# Fitting a nanobody to an acidic helical surface

A surface rich in carboxylates poses a chemical problem. Binding strips water from its charged groups, so the binder must repay them with hydrogen bonds or opposite charges while also covering the nonpolar patches between them. Our example is a helix-hairpin-helix domain-containing protein from Usitatibacter palustris, paired with a nanobody. All structures and binding outcomes here are computed, not measured.

Target sequence: MDETPKELFMRTLKVEPSIAGELEAAGFTCLDEVAYVPQDELLEVANVPEAQLLELRRMARIYLLSAESGDSSGMPDV

Starting nanobody: DVQLQESGGGLVQAGGSLRLSCAASGSILSLNVIGWWRQAPGKEREFVARIANNRNVRLADSVKGRFTISIDSAENTLALQMNRLKPEDTAVYYCFAYSGSDYWGQGTQVTVSS

Numbering runs sequentially along each chain, with no antibody scheme. Target residues are always marked as such; the rest are the binder's.

At the start, framework residues Trp37, Phe47, Arg45 and Trp104 cover the stretch from target Cys30 to Pro38. Val33 in CDR1 and Phe96 and Tyr98 in CDR3 gather around target Tyr36. Arg50 and Arg58 in CDR2 form salt bridges with target Asp32, and Asp102 in CDR3 forms one with target Arg61. Each candidate is compared with its parent, the best design so far.

## Phe96 to Tyr, Tyr98 to Ile

With this pair, predicted binding goes down sharply. Both original rings lie against target Tyr36, and Tyr98 also reaches target Leu65. Adding a hydroxyl to one and replacing the other with a branched chain may spoil that fit, but the candidate has no reliable pose to inspect.

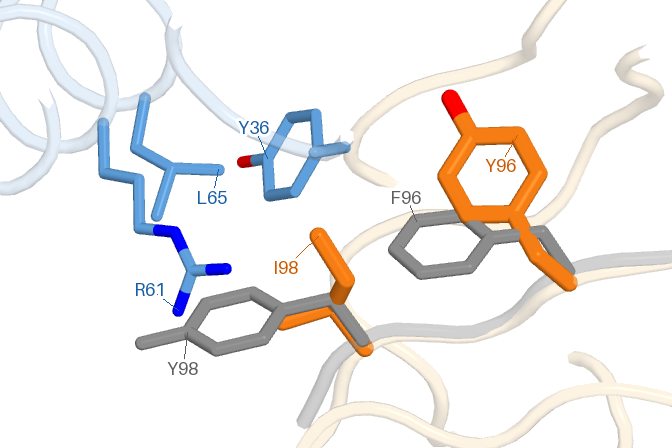
Phe96 to Tyr and Tyr98 to Ile, overlaid on the parent's pose near target Tyr36, Arg61 and Leu65, with old side chains gray, new ones orange and target residues blue. Only one of the repeated predictions is pictured each time, with dashes for its possible hydrogen bonds; the discussion ignores those that don't recur across predictions.

## Leu59 to Val, Tyr98 to Pro

Carrying these substitutions, the binder is predicted to bind worse than the parent, and its placement becomes uncertain. Leu59 in CDR2 has no steady target contact, so suspicion falls on proline, which removes an interface ring and constrains the CDR3 backbone.

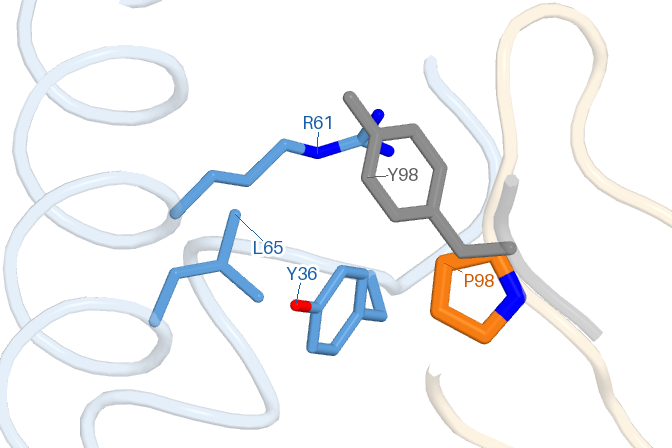
Tyr98 to Pro, with target Tyr36, Arg61 and Leu65.

## Arg58 to Lys, Phe96 to Ser

According to the prediction, this pair makes the binder worse at holding the target, with no dependable pose. Lysine keeps the charge that pairs with target Asp32, whereas serine offers little surface to target Tyr36, making it the likelier cause.

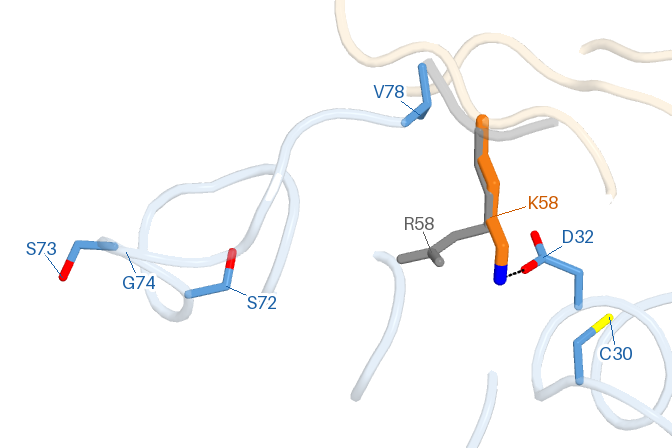
Arg58 to Lys, with target Cys30 and Asp32.

## Ala52 to Asn, Arg58 to His

For this candidate, the predicted affinity improves, and it becomes the parent. In CDR2, Ala52 has no steady contact, but Asn52 rests on target Leu65 and hydrogen-bonds to target Glu68. His58 trades the salt bridge for a hydrogen bond to target Asp32 and packs against target Cys30. Asn32 also meets target Leu65, and Arg50 now bridges target Asp32 and Glu68. Engaging another acid plausibly helps, though neither substitution is tested alone.

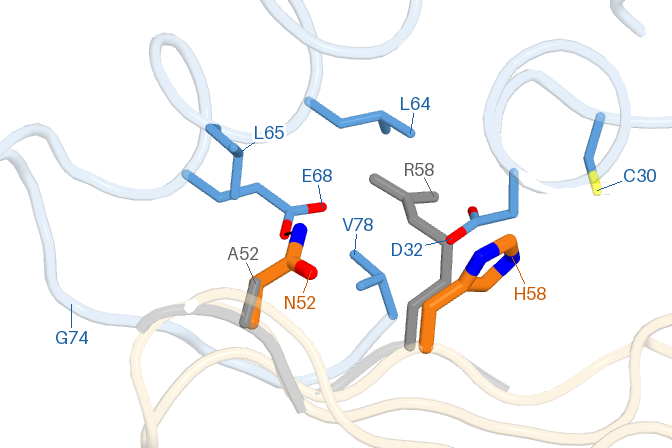
Ala52 to Asn and Arg58 to His, with target Cys30, Asp32, Leu65 and Glu68.

## Arg55 to Glu, Asn56 to Arg, Ser101 to Gly

This candidate is dropped: it is predicted to bind far worse. Positions 55 (CDR2) and 101 (CDR3) lack steady contacts before and after. Arg56 still touches target Glu68 but loses asparagine's hydrogen bond to its backbone. Asn52 loses its bond to that glutamate too, while Asn32 and Val33 leave target Leu65 and Tyr36, respectively. The loosening appears to spread beyond the substituted sites.

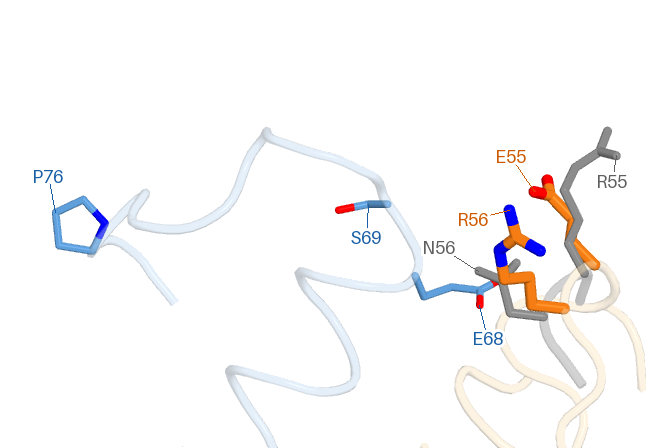
Arg55 to Glu and Asn56 to Arg, with target Glu68 and Ser69.

## Arg50 to Ala, Phe96 to Ala, Asp102 to Ile

Here predicted binding falls steeply, and no trustworthy pose emerges. Salt bridges to target Asp32, Glu68 and Arg61 become impossible, and a ring beside target Tyr36 is gone. Any of these losses could matter.

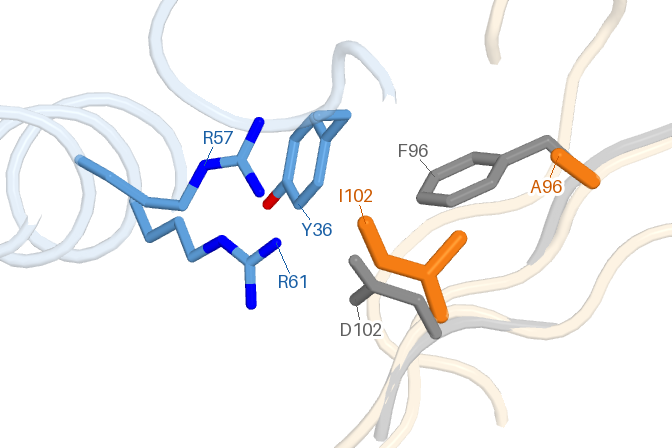
Phe96 to Ala and Asp102 to Ile, overlaid on the parent's pose near target Tyr36 and Arg61.

## Arg50 to Asn, Asn52 to Gly

Carrying this pair, the binder is expected to bind far worse and cannot be placed reliably. Neutral, short asparagine is unlikely to span target Asp32 and Glu68 as arginine does, and glycine removes the amide that bonds to the same glutamate.

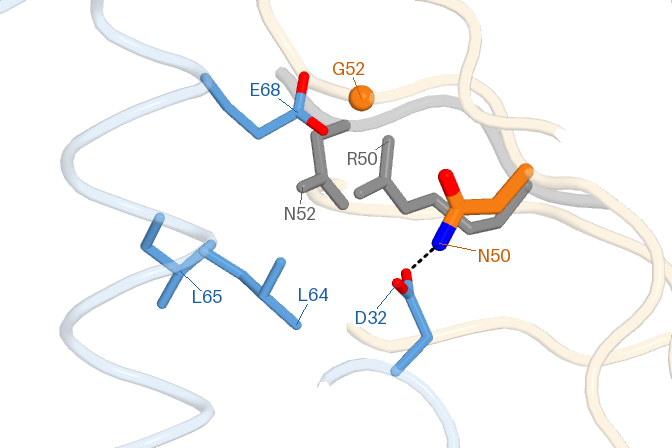
Arg50 to Asn and Asn52 to Gly, with target Asp32, Leu65 and Glu68.

## Asn32 to Asp, Val33 to Ile

According to the prediction, these CDR1 substitutions make the binder better at holding the target, giving a new parent. Isoleucine keeps valine's contact with target Tyr36, and its extra carbon may fit more snugly. The binder's new Asp32 gives up the contact with target Leu65. Meanwhile His58 leaves target Cys30 and Asp32 for target Glu68, and Asn56 moves its hydrogen bond from that glutamate's backbone to its side chain. These changes do not single out a cause.

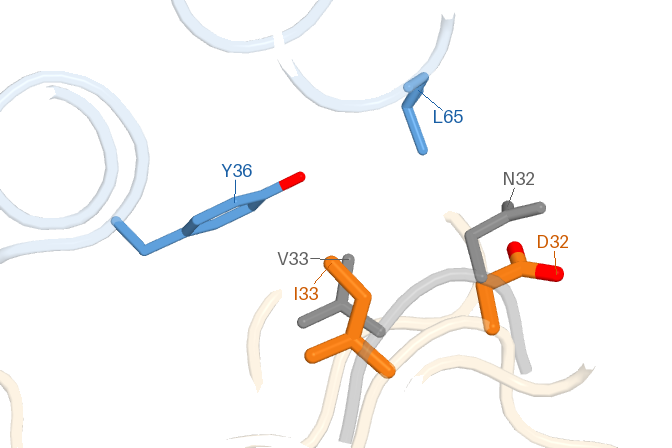
Asn32 to Asp and Val33 to Ile, with target Tyr36 and Leu65.

## Arg50 to Lys, Asn52 to Asp, Asp102 to Phe

For this candidate, the computed affinity declines sharply and the pose is unresolved. Lysine keeps the charge but lacks arginine's broad hydrogen-bonding group. Asp52 would put a carboxylate beside target Glu68, and phenylalanine cannot form a salt bridge with target Arg61.

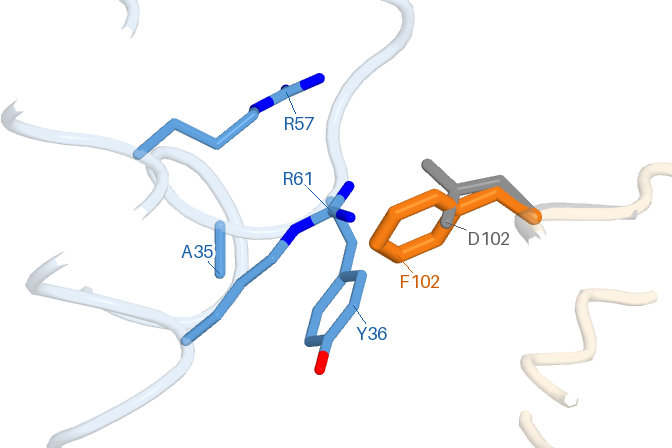
Asp102 to Phe, overlaid on the parent's pose near target Tyr36 and Arg61.

## Ile33 to Gln, Asn52 to Lys, Asn56 to Asp

This candidate is set aside, with weaker predicted binding. Gln33 adds a hydrogen bond to target Tyr36, and His58 regains target Cys30 and Asp32. However, Lys52 turns to the backbone of target Leu64, Asp56 moves to target Ser69, and Arg50 loses its bridge to target Glu68. Abandoning that glutamate seems to outweigh the gains.

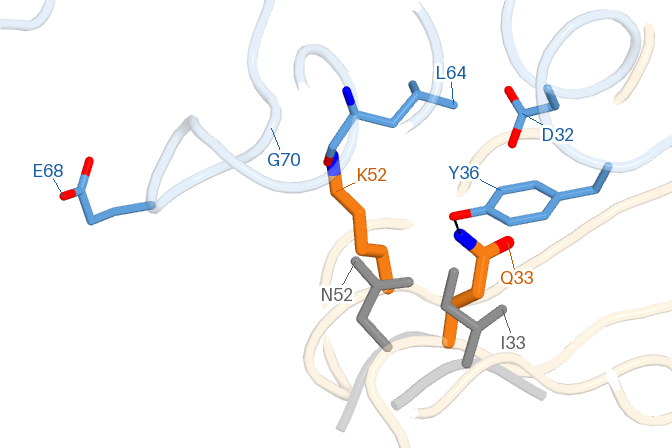
Ile33 to Gln and Asn52 to Lys, with target Tyr36, Leu64 and Glu68.

## Ile34 to Val, Asn56 to Arg

With this pair, modelled binding goes down. Arg56 replaces a hydrogen bond to target Glu68 with a salt bridge, while position 34 in CDR1 has no steady target contact in either form. The contacts do not explain the decline.

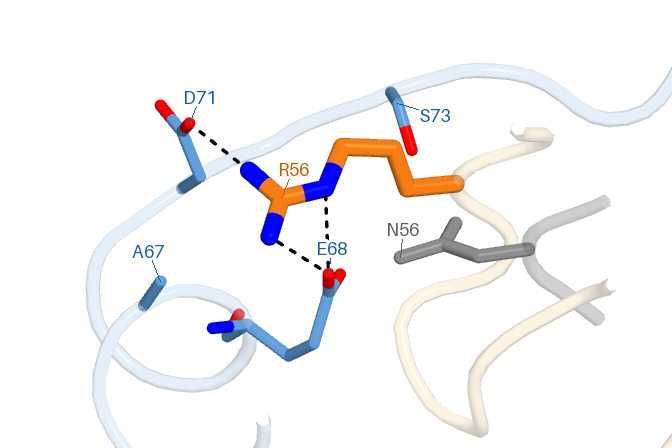
Asn56 to Arg, with target Ala67, Glu68 and Asp71.

## Arg50 to Ile, Phe96 to Val, Tyr98 to Arg

Carrying these three, the binder is predicted to bind far worse, without a credible pose. Isoleucine offers target Asp32 and Glu68 no polar partner, and both CDR3 rings against target Tyr36 disappear, so charge pairing and packing probably suffer together.

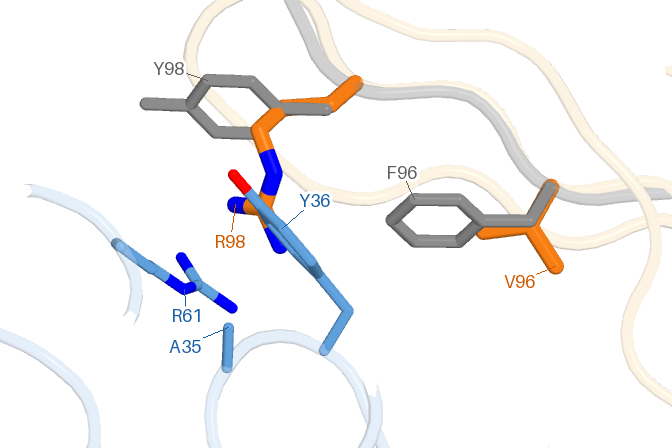
Phe96 to Val and Tyr98 to Arg, overlaid on the parent's pose near target Tyr36 and Arg61.

## Arg50 to Leu, Tyr98 to Asn

The prediction makes this candidate much worse at holding the target and leaves its position uncertain. The chemistry looks reversed: a hydrocarbon replaces the cation between the target's acids, and a small amide replaces a ring on target Tyr36.

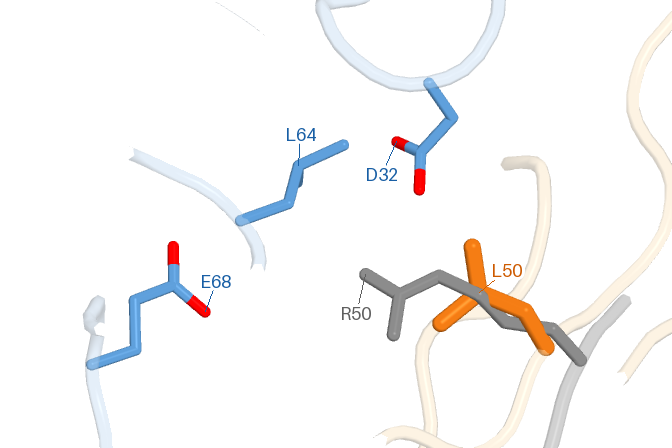
Arg50 to Leu, with target Asp32, Leu64 and Glu68.

## Arg50 to Tyr, Asp102 to Asn

For this pair, the expected affinity drops steeply, with no settled pose. Both replacements can hydrogen-bond, but neither is charged. Since Phe96 and Tyr98 are retained, the result suggests that at least one of these positions needs its charge or shape.

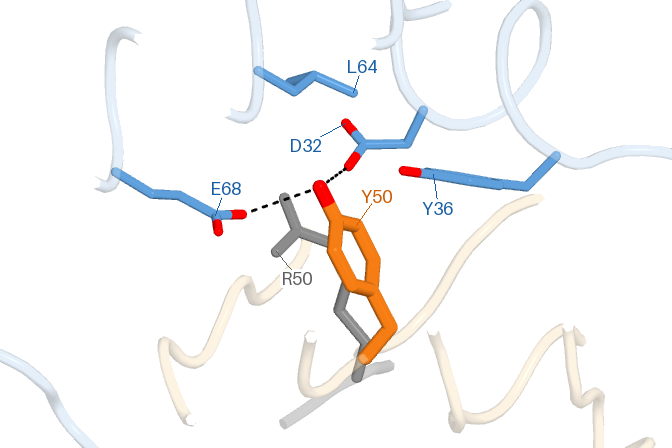
Arg50 to Tyr, with target Asp32, Tyr36 and Glu68.

## Ile33 to Val, Phe96 to Leu

This candidate is discarded: predicted binding is far weaker, and the pose unreliable. Both side chains facing target Tyr36 shrink while staying nonpolar. Valine supports a pose in earlier designs, which hints that leucine is a poor substitute for the flat ring at 96.

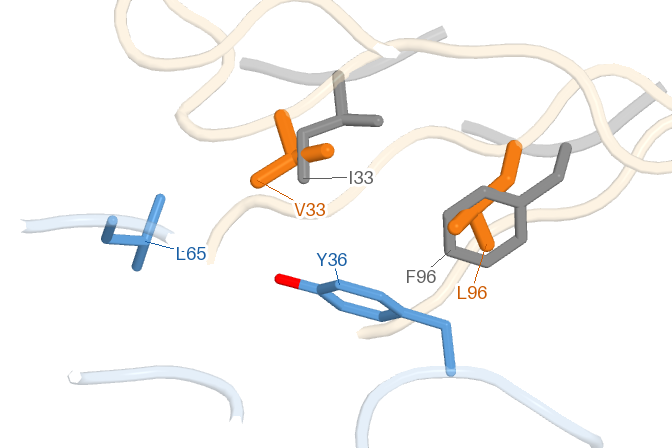
Ile33 to Val and Phe96 to Leu, with target Tyr36 and Leu65.

## Asn56 to Arg, His58 to Arg

Here predicted binding goes down. Arg56 packs on target Glu68 and bonds to its backbone, while position 58 leaves that glutamate for a salt bridge with target Asp32. The pose shifts, Arg50 loses its packing on target Asp32, and Glu46 approaches the like-charged target Glu33. The rearrangement may cost more than the new bridge returns.

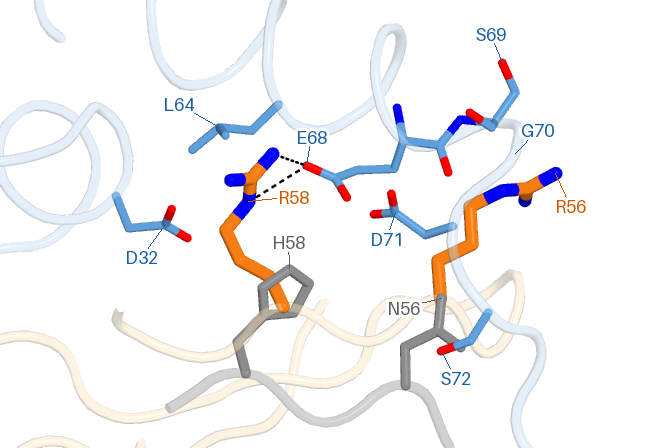
Asn56 to Arg and His58 to Arg, with target Asp32 and Glu68.

## His58 to Asn, Asp102 to Ser

Carrying this pair, the binder is predicted to bind far worse than the parent. Asn58 loses histidine's hold on target Glu68, and Asn52 and Asn56 lose their hydrogen bonds to it too. Ser102 only grazes target Tyr36 and Arg61, with no salt bridge. Separate polar anchors thus appear to weaken together.

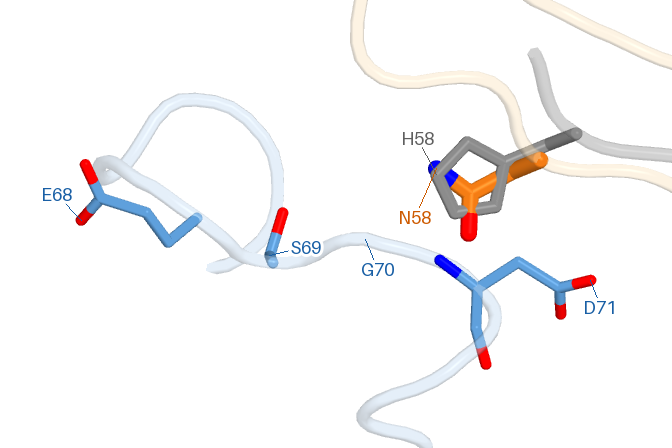
His58 to Asn, with target Glu68 and Ser69.

## Asn54 to Gly, Arg55 to Glu, Asn56 to Arg

According to the prediction, these CDR2 substitutions make the binder better at holding the target, and the candidate becomes the parent. Arg56 combines packing, a salt bridge and a backbone hydrogen bond, all with target Glu68. Gly54 gives up a bond to that backbone, Asn52 loses its bond to the side chain, and Glu55 makes no steady contact. Arg56 also appears in less favorable candidates, once with Glu55, so context matters: glycine may let the loop position it better.

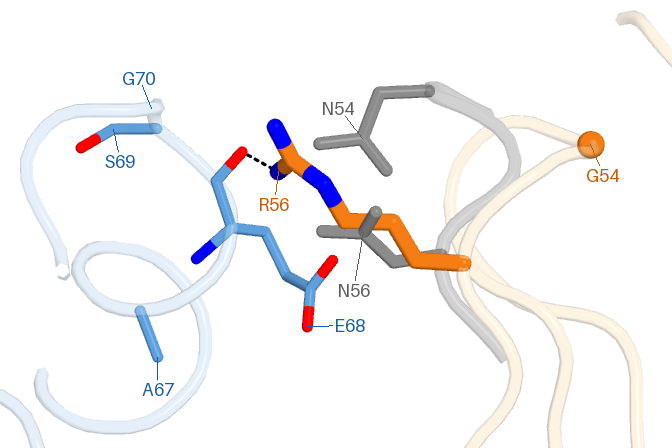
Asn54 to Gly and Asn56 to Arg, with target Ala67, Glu68 and Ser69.

## Asn53 to Glu, Tyr98 to Leu, Asp102 to Thr

For this candidate, the predicted affinity declines sharply. Position 53 in CDR2 loses a marginal contact with target Glu68, and Leu98 still meets target Tyr36, but Thr102 merely brushes target Tyr36 and Arg61. New contacts, from Arg45 to target Glu41 and Asp61 to target Met1, do not compensate. The lost salt bridge at 102 is a plausible cause, though not an isolated one.

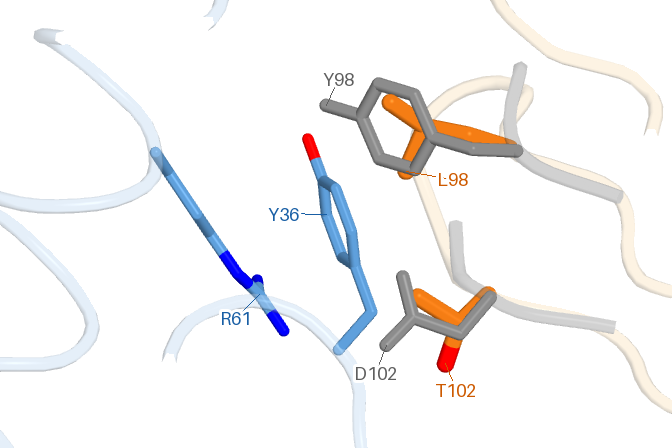
Tyr98 to Leu and Asp102 to Thr, with target Tyr36 and Arg61.

## What this target wants from a binder

The best design carries Asp32, Ile33, Asn52, Gly54, Glu55, Arg56 and His58. It is predicted to bind far better than the start, with a confidently modelled interface.

Final sequence: DVQLQESGGGLVQAGGSLRLSCAASGSILSLDIIGWWRQAPGKEREFVARINNGERVHLADSVKGRFTISIDSAENTLALQMNRLKPEDTAVYYCFAYSGSDYWGQGTQVTVSS

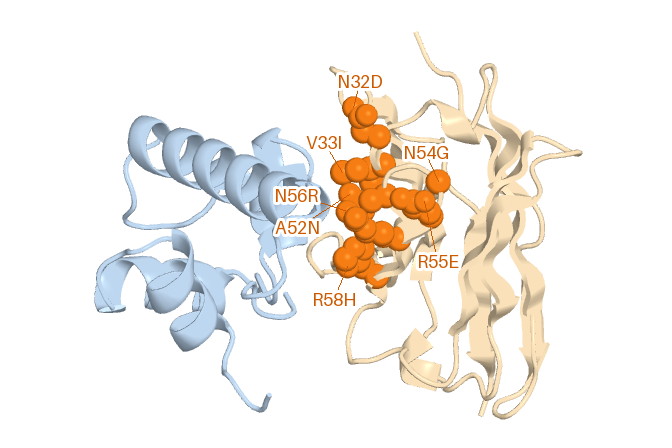
The final complex, with the target pale blue, the binder pale orange and side chains that differ from the start as orange spheres.

The predictions favor arginine at 50, bridging target Asp32 and Glu68, and aspartate at 102, facing target Arg61. Around target Tyr36 they favor aromatic Phe96 and Tyr98 beside nonpolar Ile33. Every candidate replacing 50, 96, 98 or 102 fares worse, although always with other substitutions present.

Target Glu68 appears to suit a cluster of polar partners: Asn52 packing against it, His58 hydrogen-bonding, and Arg56, in the Gly54 loop, supplying positive charge. Framework Trp37, Phe47, Arg45 and Trp104 provide broad side chains over target Cys30 to Pro38, though their replacement is untested.

The predictions argue against shrinking the rings, neutralizing either charged anchor, or placing acids at 52 or 56. They also warn that a new salt bridge can accompany weaker computed binding, so each one must be judged with the contacts around it.